The target was a thioredoxin family protein from Oligoflexus.

Target sequence: MKNVLLFFCLAGCASTSTETIPVSAYKPGSLPGRPTIYMFSADQCEACREAKPFLEHEAQRRGGRVVIVDADDDRIMRRLGYGSLPVFRFVKPGAPDLVLRGWDKERFVRAYDYFDDKKVKAR

Starting nanobody (VHH), numbered sequentially along the chain: QVQLQESGGGLVQAGGSLRLSCAASGNIFSLETMGWYRQAPGKERELVASIFGGWSTNYADSVKGRFTISRDNAKNTVYLQMNSLKPEDTAVYYCAASELEIIGPDFNQEDLYQYWGQGTQVTVSS

In silico complex, binder last:
């Protein structure tokens, strides 16, 4: 199975370069070359369908890369500790990984703001 | 939106035990990480123990084997059992929490915690 990054360079480049991989291809601890948000998702997950376009919009605004991880293997998902969907994992060089479980727009924005700044300080 | 309330502090003789509690209230949602920090007079605040990712735990070296963090999810409460207390354990103990699980280096960085309690004094007499 290959991860394919789709590029449309016309006026139709309407969203982020979103990649979908199976959970079996997900490698915890690997460092992407740029800020990356992994969303663990499944087709039957209503919250995931709501979350995905919001995540893609926010990532485009902020220069982040989105990878959708298809939760197609329950054993792997249990081993990761991701029993309910969606799960977001925020990864970038020089910072700890941040994991947000569940979908709530305001919680997601707070998490992403924190990820961008790597700190949550009053400034 | 979330409030943390510590209890269980006090005065205790060296070698004794205390159990701290921290109850979360307010707009209750999943708090992925909860923990205890302490600040002794004239020192920086430091991580004592944290519990995250289900039941994964981390401890400062100075308290390993003596302190145990635990969590009761039904009560949204985290506990710190402190045994074999020493005068150097004297400090204000703060409960801290985050909506996020924090993985990798710098997990001790207090700026990663969103919510903080008011603190409870623990004093260990020699």
């Amino acid at each position: 199975m290959k991860n394919v990054l789709l590029f449309f360079c016309l006026a139709g480049c309407a969203s982020t370069s979103t990649e979908t991989i199976p959970v079996s291809a997900y490698k915890p601890g690997s460092l992407p070359g740029r800020p990356t948000i992994y969303m663990f998702s499944a087709d039957q997950c209503e919250a995931c369908r709501e979350a995905k376009p919001f995540l893609e919009h926010e990532a485009q605004r902020r220069g982040g890369r989105v990878v959708i991880v298809d939760a197609d293997d329950d054993r792997i998902m249990r081993r990761l500790g991701y029993g309910s969907l969606p799960v977001f994992r925020f990864v970038k060089p020089g910072a700890p990984d941040l994991v947000l479980r569940g979908w709530d727009k305001e919680r997601f924005v707070r998490a992403y703001d924190y990820f961008d700044d790597k700190k949550v300080k009053a400034r | 939106q979330v409030q943390l309330q510590e209890s269980g502090g006090g005065l205790v003789q060296a070698g004794g035990s205390l159990r701290l509690s921290c109850a979360a209230s307010g707009n209750i949602f999943s708090l992925e990480t909860m923990g205890w920090y302490r600040q002794a007079p004239g020192k920086e605040r430091e991580l004592v123990a944290s519990i995250f990712g289900g039941w994964s735990t981390n401890y400062a070296d100075s308290v390993k084997g003596r302190f145990t963090i635990s969590r009761d999810n039904a009560k949204n409460t985290v506990y710190l059992q402190m045994n074999s207390l020493k005068p150097e354990d004297t400090a204000v103990y703060y409960c801290a929490a985050s909506e996020l699980e924090i993985i990798g280096p710098d997990f001790n960085q207090e700026d990663l915690y969103q919510y903080w309690g008011q603190g409870t004094q623990v004093t260990v007499s020699s």

All structures and binding effects described here were computed, not measured.

## Step 1: Positions 99, 103 and 111

Together, p.Glu99Ser, p.Ile103Phe and p.Asp111Asn in the binder's CDR3 loop likely made it a far looser binder than the starting design. Originally, binder Glu99 formed salt bridges with target Arg107 and Arg110, binder Asp111 paired with target Lys121, and binder Ile103 shared a backbone hydrogen bond with target Asp97. The variant could not be placed reliably on the target, so the cause remained unclear, although removing two acids was a plausible contributor.

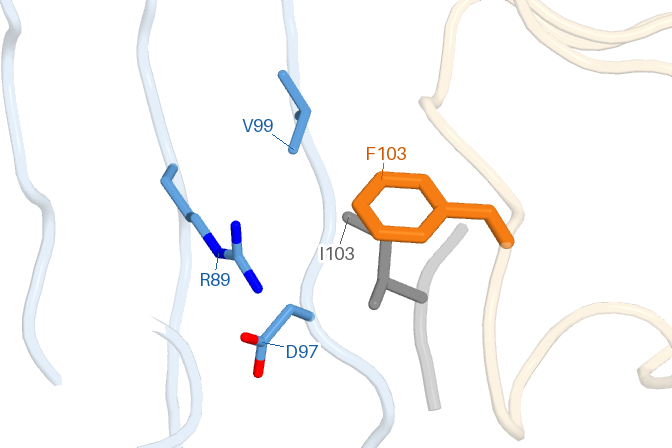
The p.Ile103Phe substitution is overlaid on the earlier pose, with the old side chain gray, the new one orange, and target Arg89, Asp97 and Val99 blue. In every panel, a dashed line is a polar contact in that particular model; the description keeps to bonds found in a majority of the models.

## Step 2: Positions 101, 111 and 115

The combination of p.Glu101Leu, p.Asp111Glu and p.Tyr115Leu was predicted to be roughly binding-neutral. Binder Leu101 kept the backbone hydrogen bond to target Val99 and replaced a salt bridge to target Arg101 with packing, which may have compensated. Binder residue 111 lost its pairing with target Lys121, while residue 115 gave up only a marginal contact. The starting design was retained.

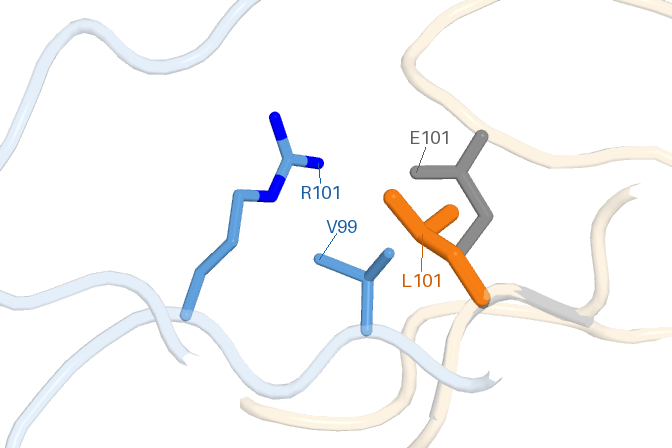
The p.Glu101Leu substitution is shown beside target Val99 and Arg101.

## Step 3: Position 109

For p.Gln109Thr, the computed binding verdict was favorable. The binder's glutamine had only grazed target Lys119, whereas the compact, branched threonine rested against target Pro96. Binder Phe107 also settled onto the target's Gly94–Pro96 loop. This nonpolar packing apparently outweighed the loss of backbone hydrogen bonds from binder Asp111 and Leu112 to target Tyr114. The substitution was carried forward.

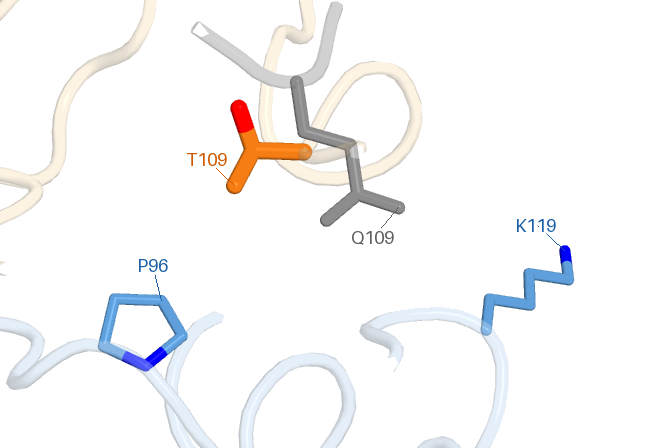
The p.Gln109Thr substitution is shown with target Pro96 and Lys119.

## Step 4: Position 108

Versus the best design so far, the p.Asn108Asp variant was predicted to be the stronger binder, and it was kept. Binder Asn108 had brushed target Lys121, and the aspartate lightly touched both it and target Arg123. Binder Gln114 lost a hydrogen bond to target Tyr114. No firm new contact explained the gain, but a negative charge may have suited these basic neighbors.

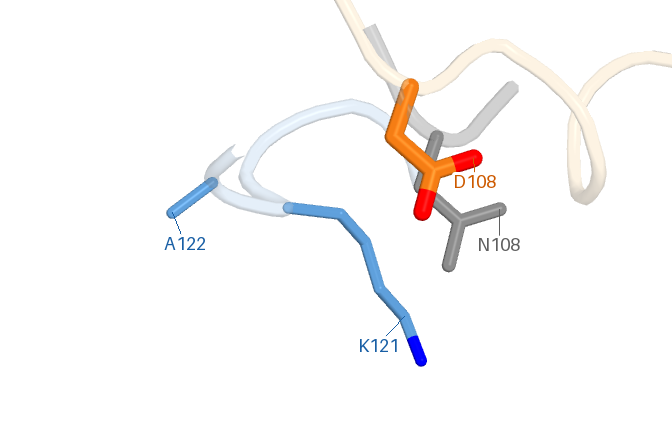
The p.Asn108Asp substitution is shown near target Lys121 and Ala122.

## Step 5: Positions 101 and 103

In this binder, p.Glu101Val with p.Ile103Trp sharply reduced predicted binding, and both were discarded. The original residues had made backbone hydrogen bonds to target strand residues Val99 and Asp97, and no dependable arrangement emerged for the variant. Valine could not preserve the salt bridge to target Arg101, but leucine had been tolerated there in step 2. The bulky tryptophan was therefore a suspect, though its effect was not isolated.

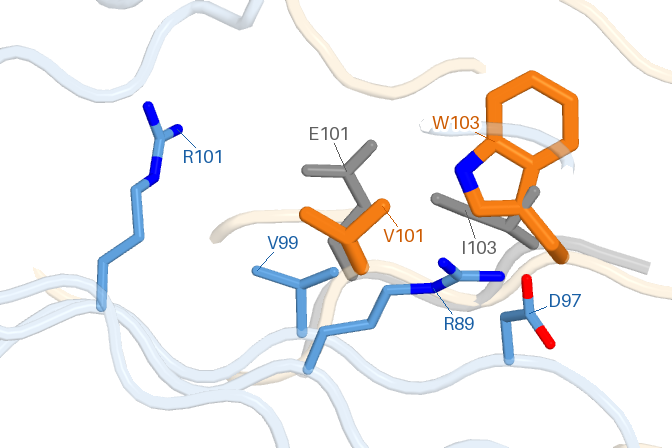
The p.Glu101Val and p.Ile103Trp substitutions are shown with target Arg89, Asp97, Val99 and Arg101.

## Step 6: Positions 98, 100 and 106

With p.Ser98Thr, p.Leu100Ile and p.Asp106Phe, the modelled interface bound better. Binder Asp106 had scarcely reached target Arg123, whereas phenylalanine lay against the target's Gly94–Pro96 loop, an uncharged surface suited to a ring. Binder residue 100 stayed on target Leu98 and Leu100 but exchanged target Ala111 and Tyr114 for Arg107. Binder residue 98 made no lasting contact in either form.

The pose shifted, adding backbone hydrogen bonds from binder Asp108 and Asp111 to target Tyr114 and Arg110, respectively, while binder Glu99 lost its salt bridge to that arginine. No single substitution could be credited, and all three were carried forward.

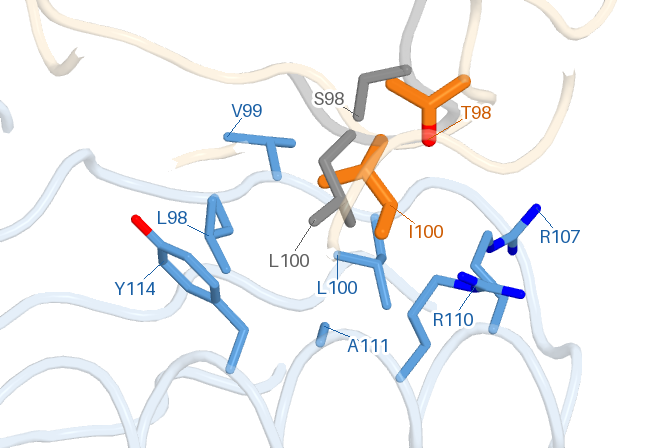
The p.Leu100Ile and p.Ser98Thr substitutions are shown among target Leu98, Leu100, Arg107, Ala111 and Tyr114.

## Step 7: Position 111

The p.Asp111Arg substitution was expected to leave binding neither appreciably tighter nor looser. Arginine kept the backbone hydrogen bond to target Arg110, leaned on target Tyr114 and formed a salt bridge with target Asp117. These extra contacts brought no evident benefit, so the binder retained Asp111.

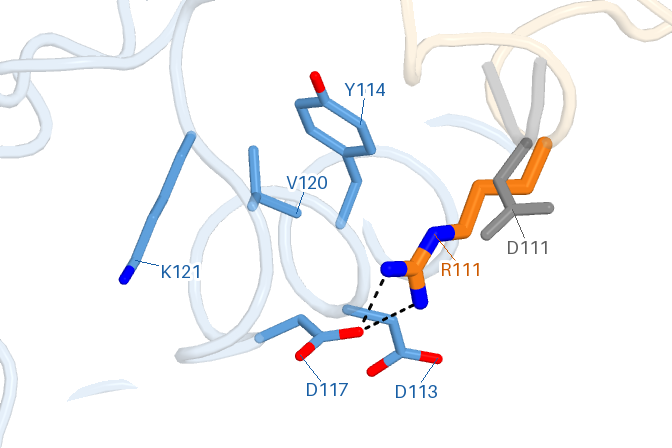
The p.Asp111Arg substitution is shown with target Asp113, Tyr114 and Asp117.

## Step 8: Positions 32, 99 and 108

Combining p.Glu32Ser, p.Glu99Ala and p.Asp108Ala was a large predicted loss for binding. The three binder acids, the first in CDR1, had formed salt bridges with target Arg101, Arg107 and Lys118, respectively. All three bridges disappeared, along with a backbone hydrogen bond to target Tyr114 and some packing by binder Ile100. Charge pairing thus seemed important collectively, and the variant was dropped.

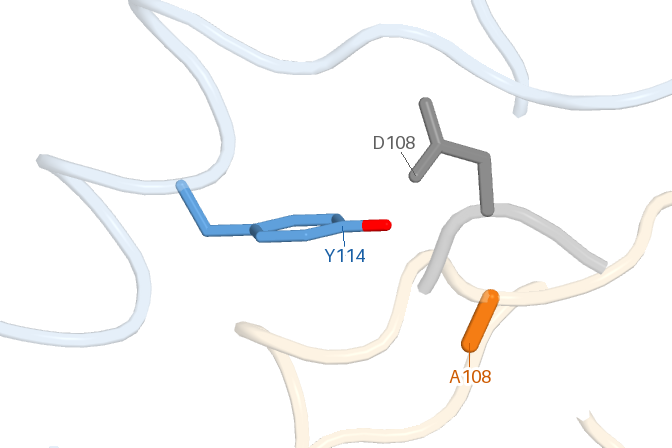
The p.Asp108Ala substitution is shown beside target Tyr114, with the old binder laid onto the new pose.

## Step 9: Position 28

For p.Ile28Thr, the computed binding verdict was about neutral. This CDR1 position had no persistent target contact before or after, which probably explained why added polarity mattered little. The substitution was not kept.

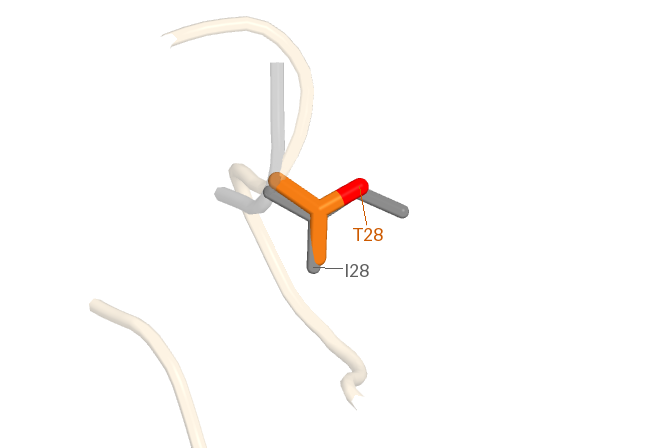
The p.Ile28Thr substitution is shown with no target residue close enough to draw.

## Step 10: Methionine at 106

Versus the best design so far, the p.Phe106Met variant was modelled as the weaker binder, and it was set aside. The flexible methionine did not maintain the ring's contacts with target Gly94, Ala95 and Pro96. That loss may have contributed, although contacts changed elsewhere too, including a new backbone hydrogen bond from binder Tyr113 to target Arg110.

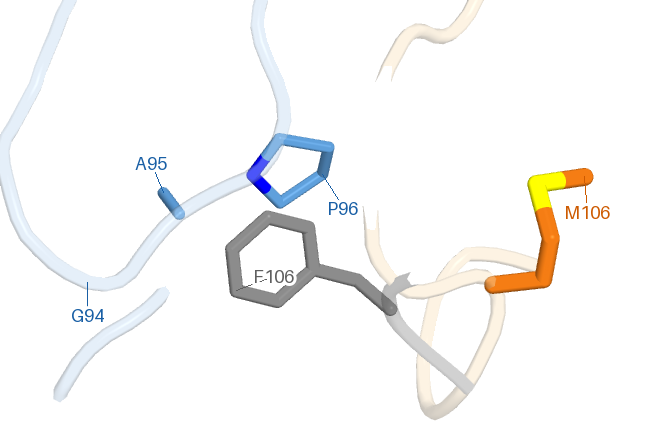
The p.Phe106Met substitution is shown beside target Gly94, Ala95 and Pro96.

## Step 11: Histidine at 106

In this binder, p.Phe106His did not noticeably alter predicted binding. Histidine also lost the target's Gly94–Pro96 loop, so that loss alone could not explain the methionine result. Binder Thr109 gained packing against target Tyr114 as binder Asp108 lost its backbone hydrogen bond there, a rearrangement that may have compensated. The binder retained Phe106.

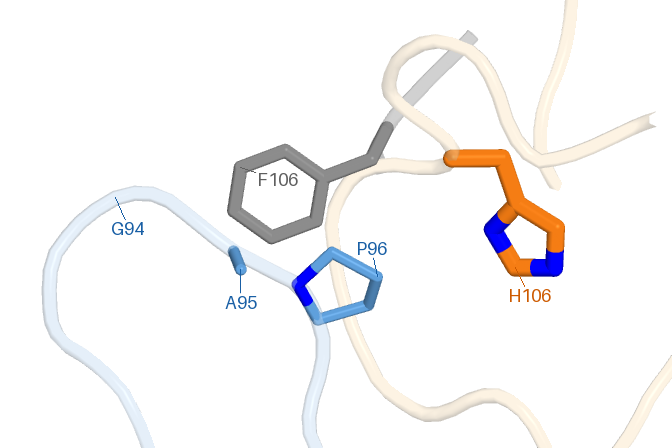
The p.Phe106His substitution is shown beside target Gly94, Ala95 and Pro96.

## Step 12: Positions 32 and 112

With p.Glu32Pro and p.Leu112Tyr, the modelled interface bound far worse. Proline removed the salt bridge to target Arg101. Binder Leu112 had nestled against target Leu98 and Tyr114, whereas the larger tyrosine met target Pro96, Leu98 and Val120. The pose moved, and binder Ile100 and Ile102 lost contact with target Leu100 and Leu98, respectively. Either substitution could have been responsible, and neither was kept.

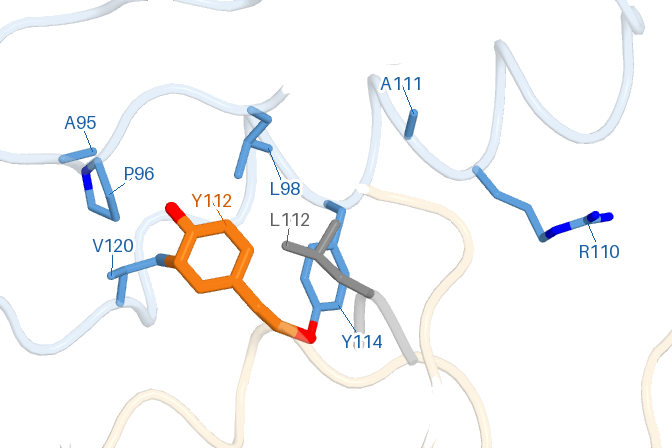
The p.Leu112Tyr substitution is shown among target Pro96, Leu98, Tyr114 and Val120.

## Step 13: Position 107

The p.Phe107Gln substitution was expected to make the binder looser than the best design so far. Binder Phe107 had lain against target Arg123, whereas glutamine only skimmed target Tyr114 and Val120. An aromatic face was probably the better partner for arginine, and phenylalanine stayed.

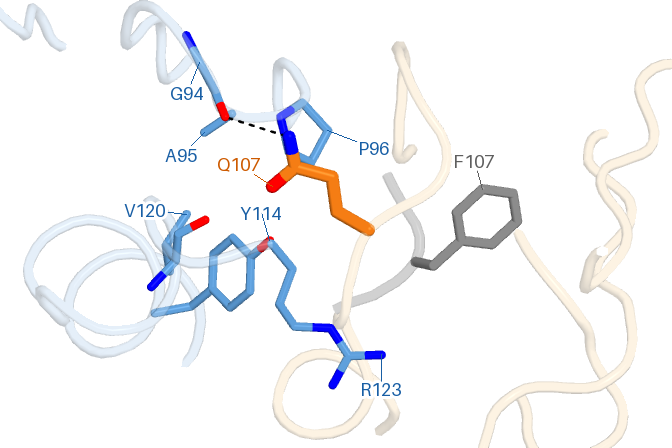
The p.Phe107Gln substitution is shown with target Gly94–Pro96, Tyr114, Val120 and Arg123.

## Step 14: Positions 101 and 114

Pairing p.Glu101Asp with p.Gln114Glu was a predicted gain for binding. The shorter binder Asp101 preserved the salt bridge to target Arg101 and the backbone hydrogen bond to target Val99, while adding packing against that valine. Binder Glu114 remained against target Arg110 and gained packing and a salt bridge with target Arg107. The added acid plausibly suited this basic helix, but the two effects were not separated. Both substitutions were carried forward.

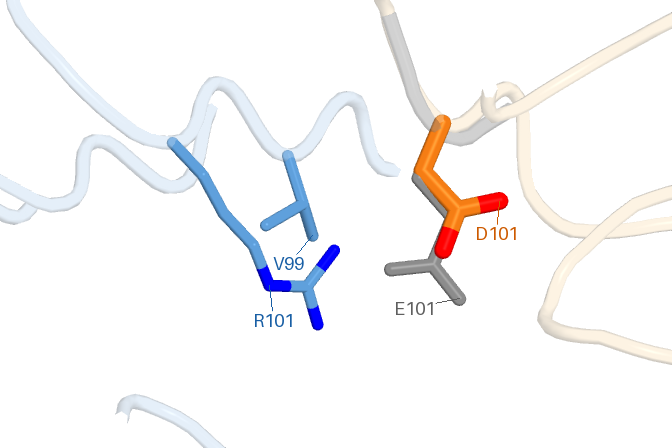
The p.Glu101Asp substitution is shown beside target Val99 and Arg101.

## Step 15: Positions 108 and 111

For p.Asp108Ile with p.Asp111Thr, the computed binding verdict was strongly unfavorable. Binder Asp108 had hydrogen-bonded to target Tyr114, which isoleucine hardly reached, while binder Thr111 preserved the backbone bond to target Arg110. Elsewhere, binder Glu32 lost its salt bridge and binder Phe106 lost part of its loop contact. Position 108 seemed the likelier cause, since position 111 had tolerated glutamate and arginine. Neither substitution was kept.

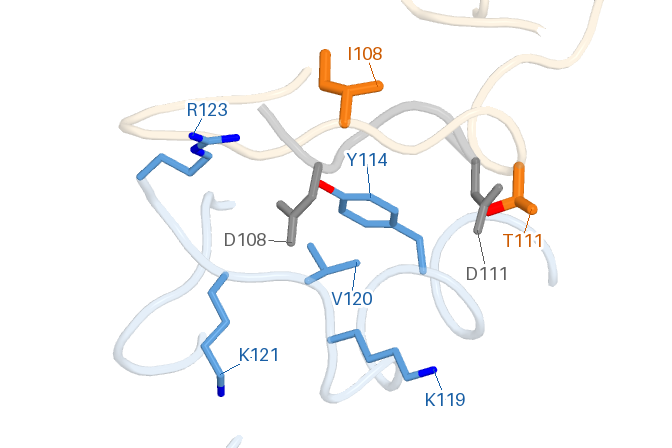
The p.Asp108Ile and p.Asp111Thr substitutions are shown with target Tyr114, Lys119, Val120, Lys121 and Arg123.

## Final design and target preferences

The best design overall came from step 14 and was predicted to bind far better than the start. It carried p.Ser98Thr, p.Leu100Ile, p.Glu101Asp, p.Asp106Phe, p.Asn108Asp, p.Gln109Thr and p.Gln114Glu.

Final sequence: QVQLQESGGGLVQAGGSLRLSCAASGNIFSLETMGWYRQAPGKERELVASIFGGWSTNYADSVKGRFTISRDNAKNTVYLQMNSLKPEDTAVYYCAATEIDIIGPFFDTEDLYEYWGQGTQVTVSS

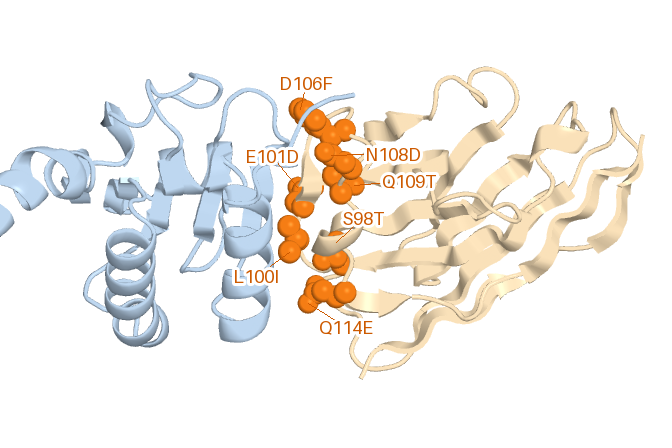
The final complex is shown with the target pale blue, the binder pale orange, and side chains that differ from the start as orange spheres.

The predictions favored a CDR3 that paired its backbone at positions 101 and 103 with target Val99 and Asp97, supported by nonpolar packing. Aliphatic side chains at binder positions 100, 102 and 112 covered the patch around target Leu98. Phenylalanine suited binder positions 106 and 107, with histidine comparable at 106, and threonine was preferred to glutamine at 109. Acids completed the interface: binder positions 32 and 101 faced target Arg101, positions 99 and 114 faced target Arg107, and binder Asp108 hydrogen-bonded to target Tyr114.

In the binder, the predictions disfavored methionine at 106 and glutamine at 107. They also argued against removing the acids at 32, 99 and 108, or placing large aromatics at 103 and 112, although those warnings rested only on combined substitutions.